# Substitutions in a minibinder against a protein-serine/threonine phosphatase

The target was a protein-serine/threonine phosphatase: MESSVITQVRKEDVQLSSKTAQEKSSPKKPRSPKLFKALFCCLQAQDVLRPPPATQDASLQSEDSGLVATTLGPRLLPEMTVQDQGKICVVIDLDETLVHSSFKPISNADFIVPVEIEGTTHQVYVLKRPHVDVFLQRMGELFECVLFTASLAKYADPVTDRLDQRRVFRTRLFRESCVFHQGCYVKDLSRLGRELSKTLILDNSPASYIFHPENAVPVLSWFDDHEDAELLNLLPIFEELSRAEDIYSGLGQMRAP

The starting minibinder was: MDKSDAFLFLGLAMKRAYHSGDAEELRRVAERAARVLPEEDAAYIERRVRALLEEVERRARRR

The predicted pose of the binder on its target:
């Protein structure tokens, strides 16, 4: 009896996901401009998609990226644990993807972290994106999850300690692990020490993954919308990707009309 | 002066200003970043401020 329900859900997943994403708008315009603006803000400012300059990083990325130990320089991740063997690695952003933080005192903050800045302790008020706890729990079951943020550890560690109480993230990477390129901090997946064909990135900023746009699952930037369902809507996509032989074929089928 | 601390502070101040719709404070963040941050961090903050300013101003004109 439950098998027919599961079968129906699988057959309709792609249609329901795209239909839900398309059909939920009551207001005529507000949702699209914020999403697309936030996704492209760094690209617009820098025009990073223009014809390639002579960059050494790009040439190194095109060389043997599928081979073991093909990266030049130290790997960002330790060896994969036995528990995670065979899993796809997912790099996940923190700010405006899972949480939104600021100095603005708000009475409905989910938690507050003290951060010492220039000798003074500041209170950082943190809002959690709706459904983030369920999302992270499921992602940790399906993937090797890695936090990768352009933020500093002094801020991002205590925020992640409060957010990730189940220890879903195996590793945390911070700004010093990013590559600065044309005004953006880029999360260069070729430096992780994982096969790119089994690596995904979830980040609200396309500038973060300009070296590997084919590995990205885009996500809307989040600030404070309590009705946001983006993380729930992403779970069926990640469920399907977790079973893919490689992520390029999996993502390509999802983008096909 | 601790340049990492300044980067973190200005990034969080930028988010506060954006959340509040405060275009003047966004501009002040970019000006301070240019004075106190290393060139790469200042460029990063300036770019993010520029994009956020366009969104704040677009929202204000729509209303």
């Amino acid at each position: 009896m439950e098998s027919s329900v599961i079968t129906q859900v699988r057959k309709e997943d792609v249609q329901l996901s795209s239909k839900t994403a398309q059909e939920k708008s009551s207001p005529k315009k507000p949702r699209s401009p914020k999403l697309f603006k936030a996704l492209f803000c760094c690209l617009q400012a820098q025009d990073v998609l223009r014809p390639p300059p002579a960059t050494q990083d790009a040439s190194l990325q095109s060389e043997d990226s599928g081979l073991v130990a093909t990266t030049l320089g130290p790997r960002l991740l330790p060896e994969m644990t036995v528990q995670d063997q065979g899993k796809i690695c997912v790099v996940i952003d923190l700010d405006e993807t899972l949480v939104h933080s600021s100095f603005k005192p708000i009475s409905n903050a989910d938690f507050i972290v003290p951060v010492e800045i220039e000798g003074t302790t500041h209170q950082v008020y943190v809002l959690k994106r709706p459904h983030v706890d369920v999302f992270l729990q499921r992602m940790g079951e399906l993937f090797e999850c890695v936090l990768f943020t352009a933020s500093l550890a002094k801020y991002a560690d205590p925020v992640t300690d409060r957010l990730d109480q189940r220890r879903v993230f195996r590793t945390r990477l911070f700004r010093e692990s990013c590559v600065f390129h044309q005004g953006c901090y880029v999360k260069d997946l070729s430096r992780l020490g994982r096969e790119l064909s089994k690596t995904l990135i979830l980040d609200n900023s396309p500038a973060s993954y300009i070296f590997h746009p084919e590995n990205a699952v885009p996500v809307l930037s989040w600030f404070d919308d309590h009705e946001d369902a983006e993380l729930l809507n992403l779970l069926p996509i990640f469920e399907e990707l977790s079973r893919a032989e490689d992520i390029y074929s999996g993502l390509g089928q999802m983008r096909a009309p | 002066m601790d340049k990492s601390d300044a980067f973190l502070f200005l990034g969080l101040a930028m988010k506060r200003a954006y959340h509040s719709g405060d275009a003047e404070e966004l501009r002040r963040v970019a000006e301070r970043a240019a004075r106190v941050l290393p060139e790469e961090d200042a460029a990063y903050i300036e770019r993010r401020v520029r994009a956020l300013l366009e969104e704040v101003e677009r929202r204000a004109r729509r209303r």

All structures and effects on binding described here were predicted by computation, not measured.

## Lys15 to Arg and Arg50 to Lys

Binder Lys15, on helix 1, formed salt bridges with target Asp95 and Glu96 and lay against target His100. Binder Arg50, on helix 3, had no steady partner. As a result of changing Lys15 to Arg and Arg50 to Lys, predicted affinity fell.

No reliable pose emerged to explain why, although both substitutions conserved charge. The starting design remained the reference, the best design so far.

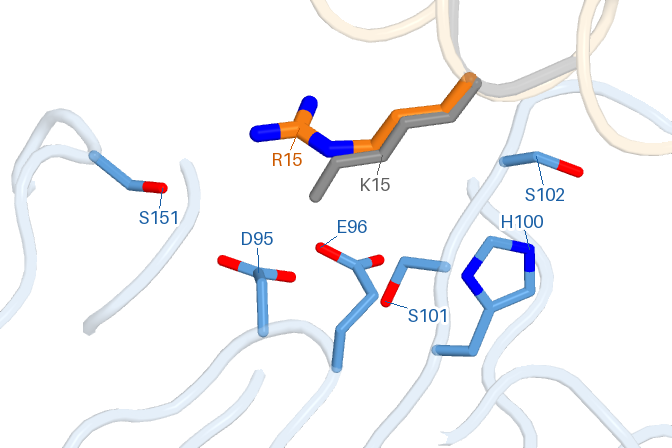
Lys15 to Arg, overlaid on the earlier pose, with the old side chain gray, the new orange, and target residues, including Asp95, Glu96 and His100, blue. Here and below, any dashes link polar atoms that lie close in one sampled model; a bond that most other predictions lack is treated as absent in the text.

## Ala43 to Gln and Arg58 to Ile

On binder helix 3, Ala43 grazed target Phe180, and Arg58 made no lasting contact. Introducing Ala43 to Gln and Arg58 to Ile improved predicted binding, and this design became the reference.

The pose shifted and Gln43 rested against target Phe180, while Ile58 stayed free. The longer glutamine may have covered more of the aromatic ring, though neither substitution was tested alone.

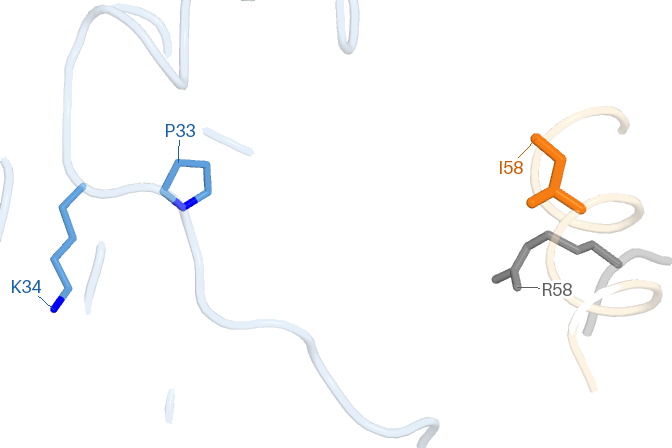
Arg58 to Ile, with target Pro33 and Lys34.

## Leu12 to Phe and Ala51 to Ile

Binder Leu12, on helix 1, touched target Phe103 and Val124, whereas binder Ala51, on helix 3, was unengaged. In simulations of the complex, the variant with Leu12 to Phe and Ala51 to Ile bound far less favorably than the reference.

In a shifted pose, Phe12 met target Ser101, Phe103 and Tyr155, and Ile51 met target Gln46. These contacts did not explain the loss.

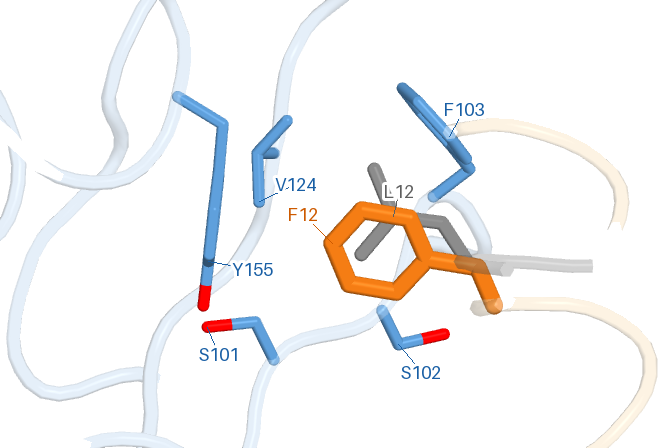
Leu12 to Phe, with target Ser101, Phe103, Val124 and Tyr155.

## Leu12 to Lys and Ala51 to Glu

The next design again replaced binder Leu12, beside target Phe103 and Val124, and the binder's unengaged Ala51. With Leu12 to Lys and Ala51 to Glu, much predicted affinity was lost.

The binder could not be placed with confidence. Burying a charged lysine among hydrophobic side chains was one plausible cost.

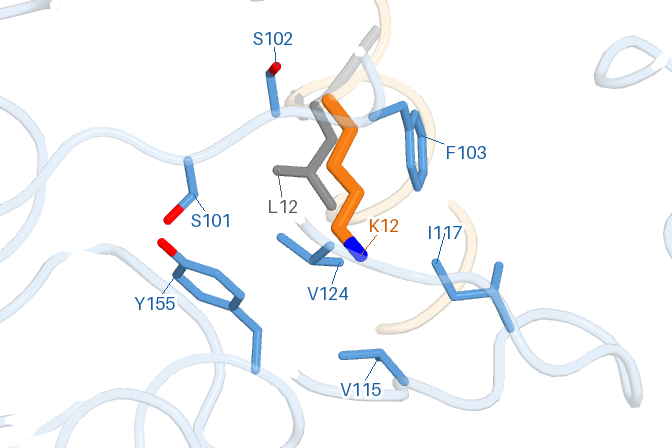
Leu12 to Lys, overlaid on the earlier pose, with target Phe103, Val124 and Tyr155.

## Phe7 to Tyr, Leu12 to Phe and Arg16 to Asp

Along binder helix 1, Phe7 touched target Leu152 and Arg175, Leu12 touched target Phe103 and Val124, and Arg16 touched target Lys104. Introducing Phe7 to Tyr, Leu12 to Phe and Arg16 to Asp improved computed binding, and all three were carried forward.

Tyr7 kept the old contacts, reached target Tyr185 and hydrogen-bonded to the backbone of target Ala150. Phe12 met target Ser101, Phe103 and Tyr155. Asp16 hydrogen-bonded to target Ser102 and probably relieved repulsion with target Lys104. As the pose shifted, binder His19 gained a hydrogen bond to target Asp224, while binder Lys15 lost its bridge to target Asp95. Since Phe12 had also appeared in a much poorer design, the accompanying substitutions seemed to matter.

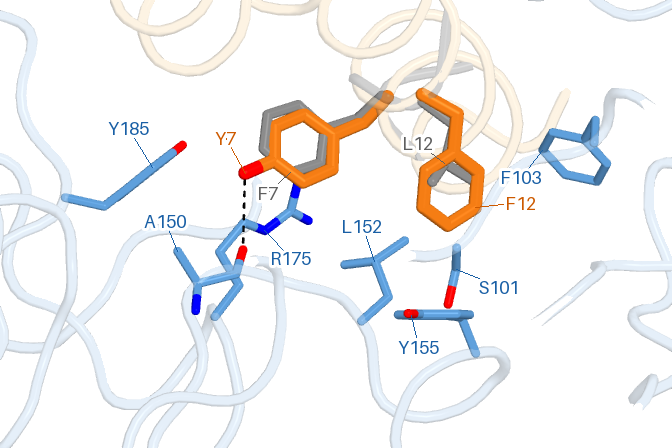
Leu12 to Phe and Phe7 to Tyr, with the old binder overlaid on the new pose beside target Phe103, Ala150, Tyr155 and Tyr185.

## Leu8 to Ile, Asp16 to Asn and Glu55 to Leu

On binder helix 1, Leu8 lay against target Lys154 and Tyr155, and Asp16 engaged target Ser102 and Lys104. Binder Glu55, on helix 3, had no steady partner. In simulations, the variant with Leu8 to Ile, Asp16 to Asn and Glu55 to Leu bound far less favorably than the reference.

Its pose was uncertain. Isoleucine branches near the backbone and suits helices less than leucine, while asparagine removes the charge facing target Lys104. Either could have contributed.

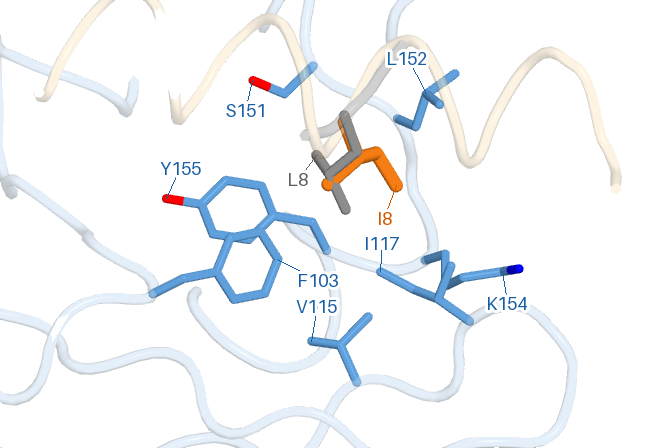
Leu8 to Ile, with target Leu152, Lys154 and Tyr155.

## Leu8 to Met and Arg59 to Ser

Binder Leu8 contacted target Lys154 and Tyr155, while binder Arg59, late in helix 3, was free. As a result of Leu8 to Met and Arg59 to Ser, predicted affinity declined.

Met8 kept target Lys154 but traded target Tyr155 for Val115 and Ile117, and binder Arg47 lost target Cys184 in the shifted pose. This suggested that position 8 needed leucine's shape as well as its hydrophobicity.

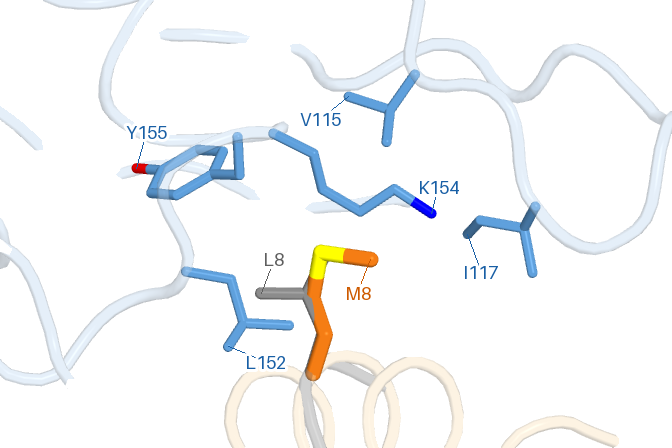
Leu8 to Met, with the old binder overlaid on the new pose beside target Val115, Ile117, Lys154 and Tyr155.

## Glu25 to Asp and Tyr44 to Leu

Binder Glu25, on helix 2, had no regular contact, and binder Tyr44, on helix 3, rested on target Cys184 and Tyr185. Introducing Glu25 to Asp and Tyr44 to Leu brought a steep decline in modelled binding.

The binder adopted a different pose, with Leu44 disengaged and Asp25 salt-bridged to target Lys104. The aromatic ring had probably helped anchor helix 3.

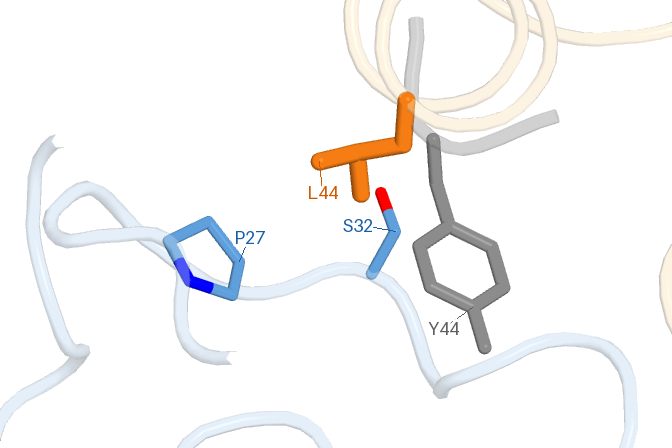
Tyr44 to Leu, with the old binder overlaid on the new pose beside target Pro27 and Ser32.

## Phe9 to Asn and Ile58 to Lys

Binder Phe9, on helix 1, leaned on target Phe103, while binder Ile58 was free. In simulations, the variant with Phe9 to Asn and Ile58 to Lys bound much less favorably than the reference.

Asn9 touched target Ile117 and hydrogen-bonded to target Glu118, and Lys58 hydrogen-bonded to target Gln15. However, the pose moved and binder Tyr7 lost target Ala150 and Tyr185. The new polar contacts apparently could not replace the aromatic packing.

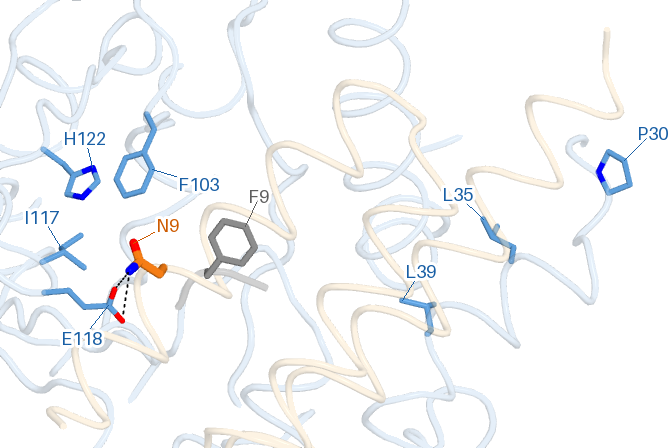
Phe9 to Asn, with target Phe103, Ile117 and Glu118.

## Ser4 to Asp and His19 to Gln

At opposite ends of binder helix 1, Ser4 brushed target Leu152 and Arg175, while His19 touched target Phe223 and hydrogen-bonded to target Asp224. As a result of Ser4 to Asp and His19 to Gln, predicted affinity was gained, making this design the reference.

Asp4 settled against target Leu152 and formed a salt bridge with target Arg175. Gln19 kept target Phe223 and hydrogen-bonded to target His100, and the shift brought binder Phe12 against target Ser102. The new charge pair was a likely contributor, though its effect was not isolated.

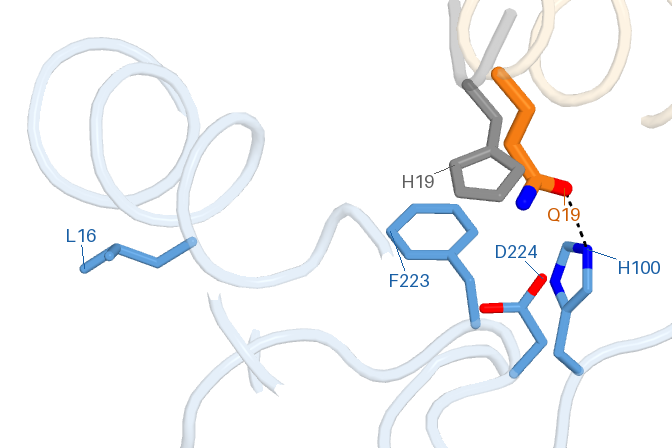
His19 to Gln, with target His100, Phe223 and Asp224.

## Phe12 to Asn, Leu52 to Tyr and Arg59 to Tyr

Binder Phe12 now nestled among target Ser101, Ser102, Phe103, Val124 and Tyr155. On binder helix 3, Leu52 and Arg59 had no steady partners. Introducing Phe12 to Asn, Leu52 to Tyr and Arg59 to Tyr sharply weakened predicted binding.

No dependable pose was found. A small, polar asparagine would presumably have filled the phenylalanine's site poorly.

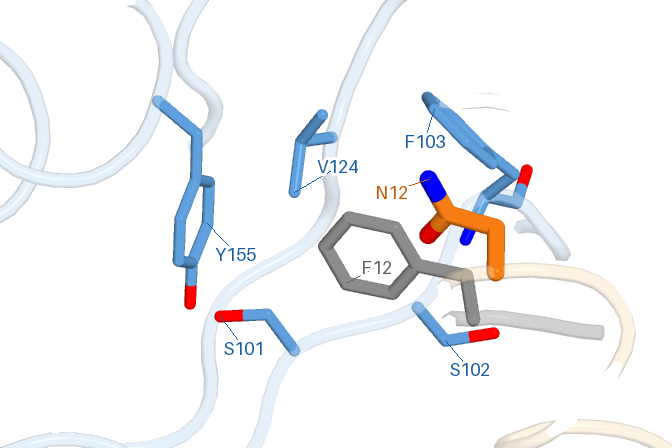
Phe12 to Asn, overlaid on the earlier pose, with target Phe103, Val124 and Tyr155.

## Phe12 to Leu, Lys15 to Glu and Gln19 to Glu

Binder Phe12 filled the same site, binder Lys15 paired with target Glu96, and binder Gln19 engaged target His100 and Phe223. In simulations, the variant with Phe12 to Leu, Lys15 to Glu and Gln19 to Glu bound far less favorably than the reference.

Its placement was unreliable. Leucine had served at position 12 in earlier references, so repulsion between binder Glu15 and target Glu96 was a likelier, though unproven, cause.

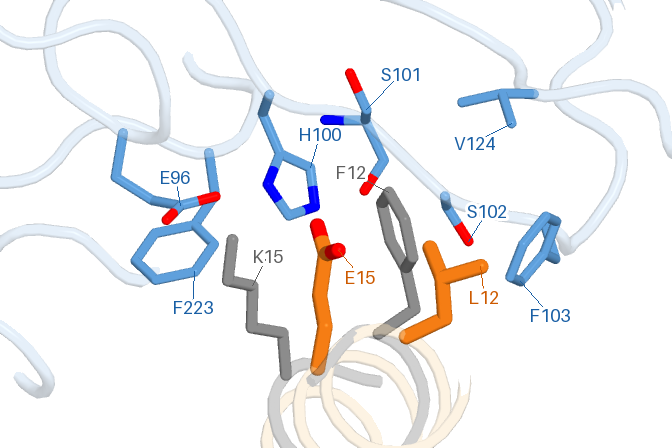
Phe12 to Leu and Lys15 to Glu, overlaid on the earlier pose, with target Glu96, His100 and Phe103.

## Ala51 to Ile and Glu55 to His

Neither Ala51 nor Glu55 of binder helix 3 consistently touched the target. With Ala51 to Ile and Glu55 to His, predicted affinity was essentially neither gained nor lost, so the reference stood.

Ile51 grazed target Thr7 and Val9, and His55 met target Val9 and Asp13. These contacts near the target's N-terminus seemed to add little.

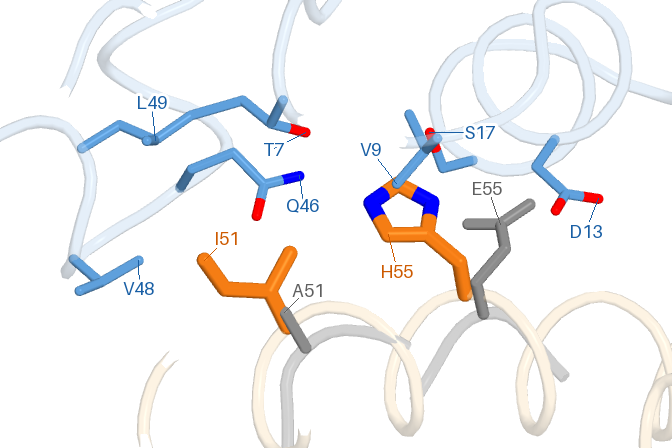
Glu55 to His and Ala51 to Ile, with target Thr7, Val9 and Asp13.

## Met1 to Val and Glu54 to Ala

Binder Met1, in the opening loop, lay against target Glu118, while binder Glu54, on helix 3, was free. Introducing Met1 to Val and Glu54 to Ala gave no clear shift in computed binding, and neither was kept.

Val1 only brushed target Glu118, and Ala54 stayed free, suggesting that this terminal packing mattered little.

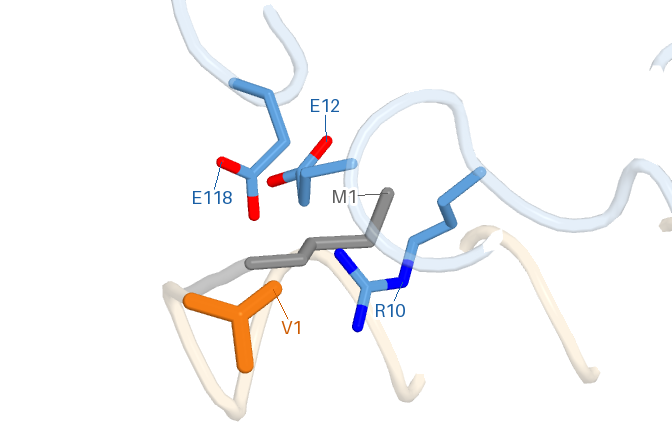
Met1 to Val, with the old binder overlaid on the new pose beside target Arg10, Glu12 and Glu118.

## Arg50 to Gln and Leu52 to Lys

Arg50 and Leu52, on binder helix 3, lacked stable target contacts. In simulations, the variant with Arg50 to Gln and Leu52 to Lys bound about as favorably as the reference, which was retained.

Neither new side chain engaged the target, which probably explained the tolerance, although binder Tyr44 picked up target Ala150.

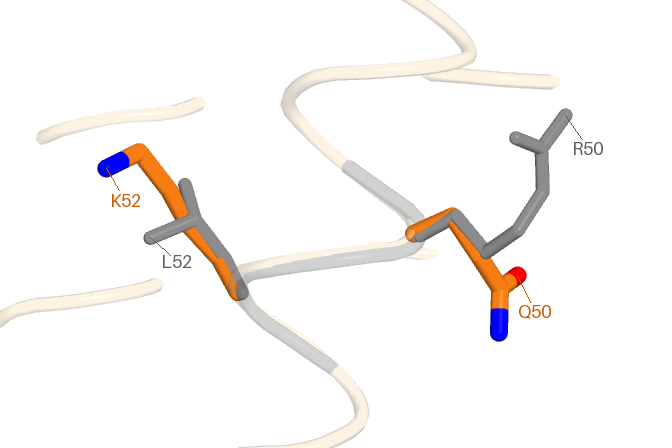
Leu52 to Lys and Arg50 to Gln, with the old binder overlaid on the new pose and no target residue near enough to draw.

## Glu40 to Arg and Glu55 to Arg

On binder helix 3, Glu40 rested on target Phe180 and Glu55 was unengaged. As a result of Glu40 to Arg and Glu55 to Arg, predicted affinity hardly changed, and the reference stayed.

Arg40 still lay on target Phe180, and Arg55 skimmed target Val5 and Gln46. Packing at position 40 may have relied on the side chain's carbon stem more than its charge.

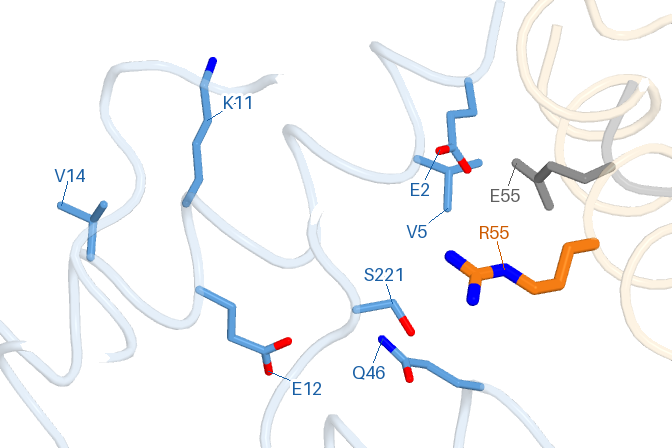
Glu55 to Arg, with target Val5 and Gln46.

## Leu8 to Ile and Arg48 to Tyr

Binder Leu8 sat against target Lys154 and Tyr155, and binder Arg48, on helix 3, had no steady partner. Introducing Leu8 to Ile and Arg48 to Tyr caused a large decline in predicted binding.

Ile8 moved to target Leu152, and Tyr48 met target Leu39 and Phe40. Binder Tyr7 lost target Ala150, Arg175 and Tyr185. Both designs containing Ile8 fared badly, hinting that its branching unsettled helix 1, although it was never tested alone.

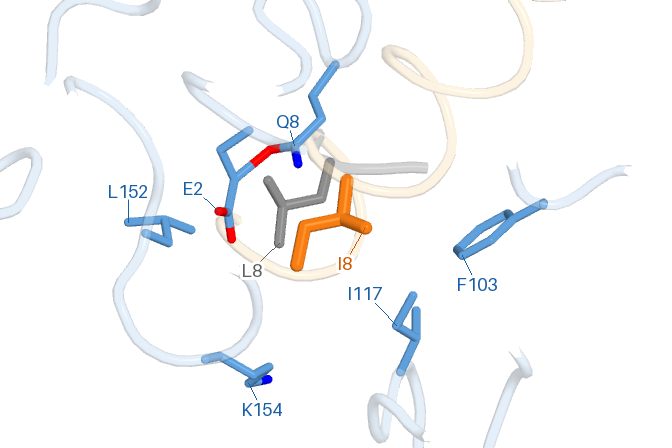
Leu8 to Ile, with the old binder overlaid on the new pose beside target Ile117, Leu152 and Lys154.

## The resulting design and the target's preferences

The best design combined Ser4 to Asp, Phe7 to Tyr, Leu12 to Phe, Arg16 to Asp, His19 to Gln, Ala43 to Gln and Arg58 to Ile. It was predicted to bind far better than the start, with a confidently modelled interface.

Its sequence was: MDKDDAYLFLGFAMKDAYQSGDAEELRRVAERAARVLPEEDAQYIERRVRALLEEVEIRARRR

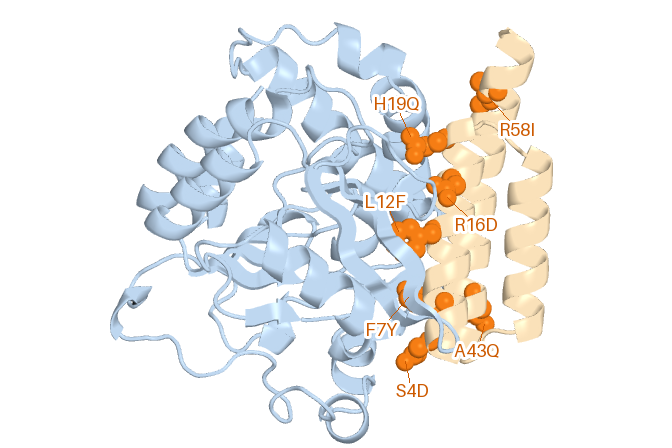
The whole final complex, with the target pale blue, the binder pale orange and side chains that differ from the start as orange spheres.

The predictions favored a hydrophobic core on binder helix 1: Leu8 against target Lys154 and Tyr155, and aromatic rings at positions 9 and 12 around target Phe103. Tyrosine at position 7 offered both packing and a hydrogen bond to the target backbone.

Around that core they favored complementary charges, with binder Asp4, Asp5 and Asp16 facing target Arg175, Lys154 and Lys104, respectively, and binder Lys15 facing target Glu96. Binder Gln19 added a hydrogen bond to target His100. On binder helix 3, the favored arrangement placed Asp41 by target Arg175, Gln43 on target Phe180 and Tyr44 on target Tyr185.

Because substitutions always came in groups, individual preferences remained inferences. The predictions disfavored designs with isoleucine or methionine at binder position 8, polar residues at 9 or 12, arginine or glutamate at 15, or leucine at 44. Extra contacts between the far end of helix 3 and the target's N-terminal region brought no evident predicted benefit.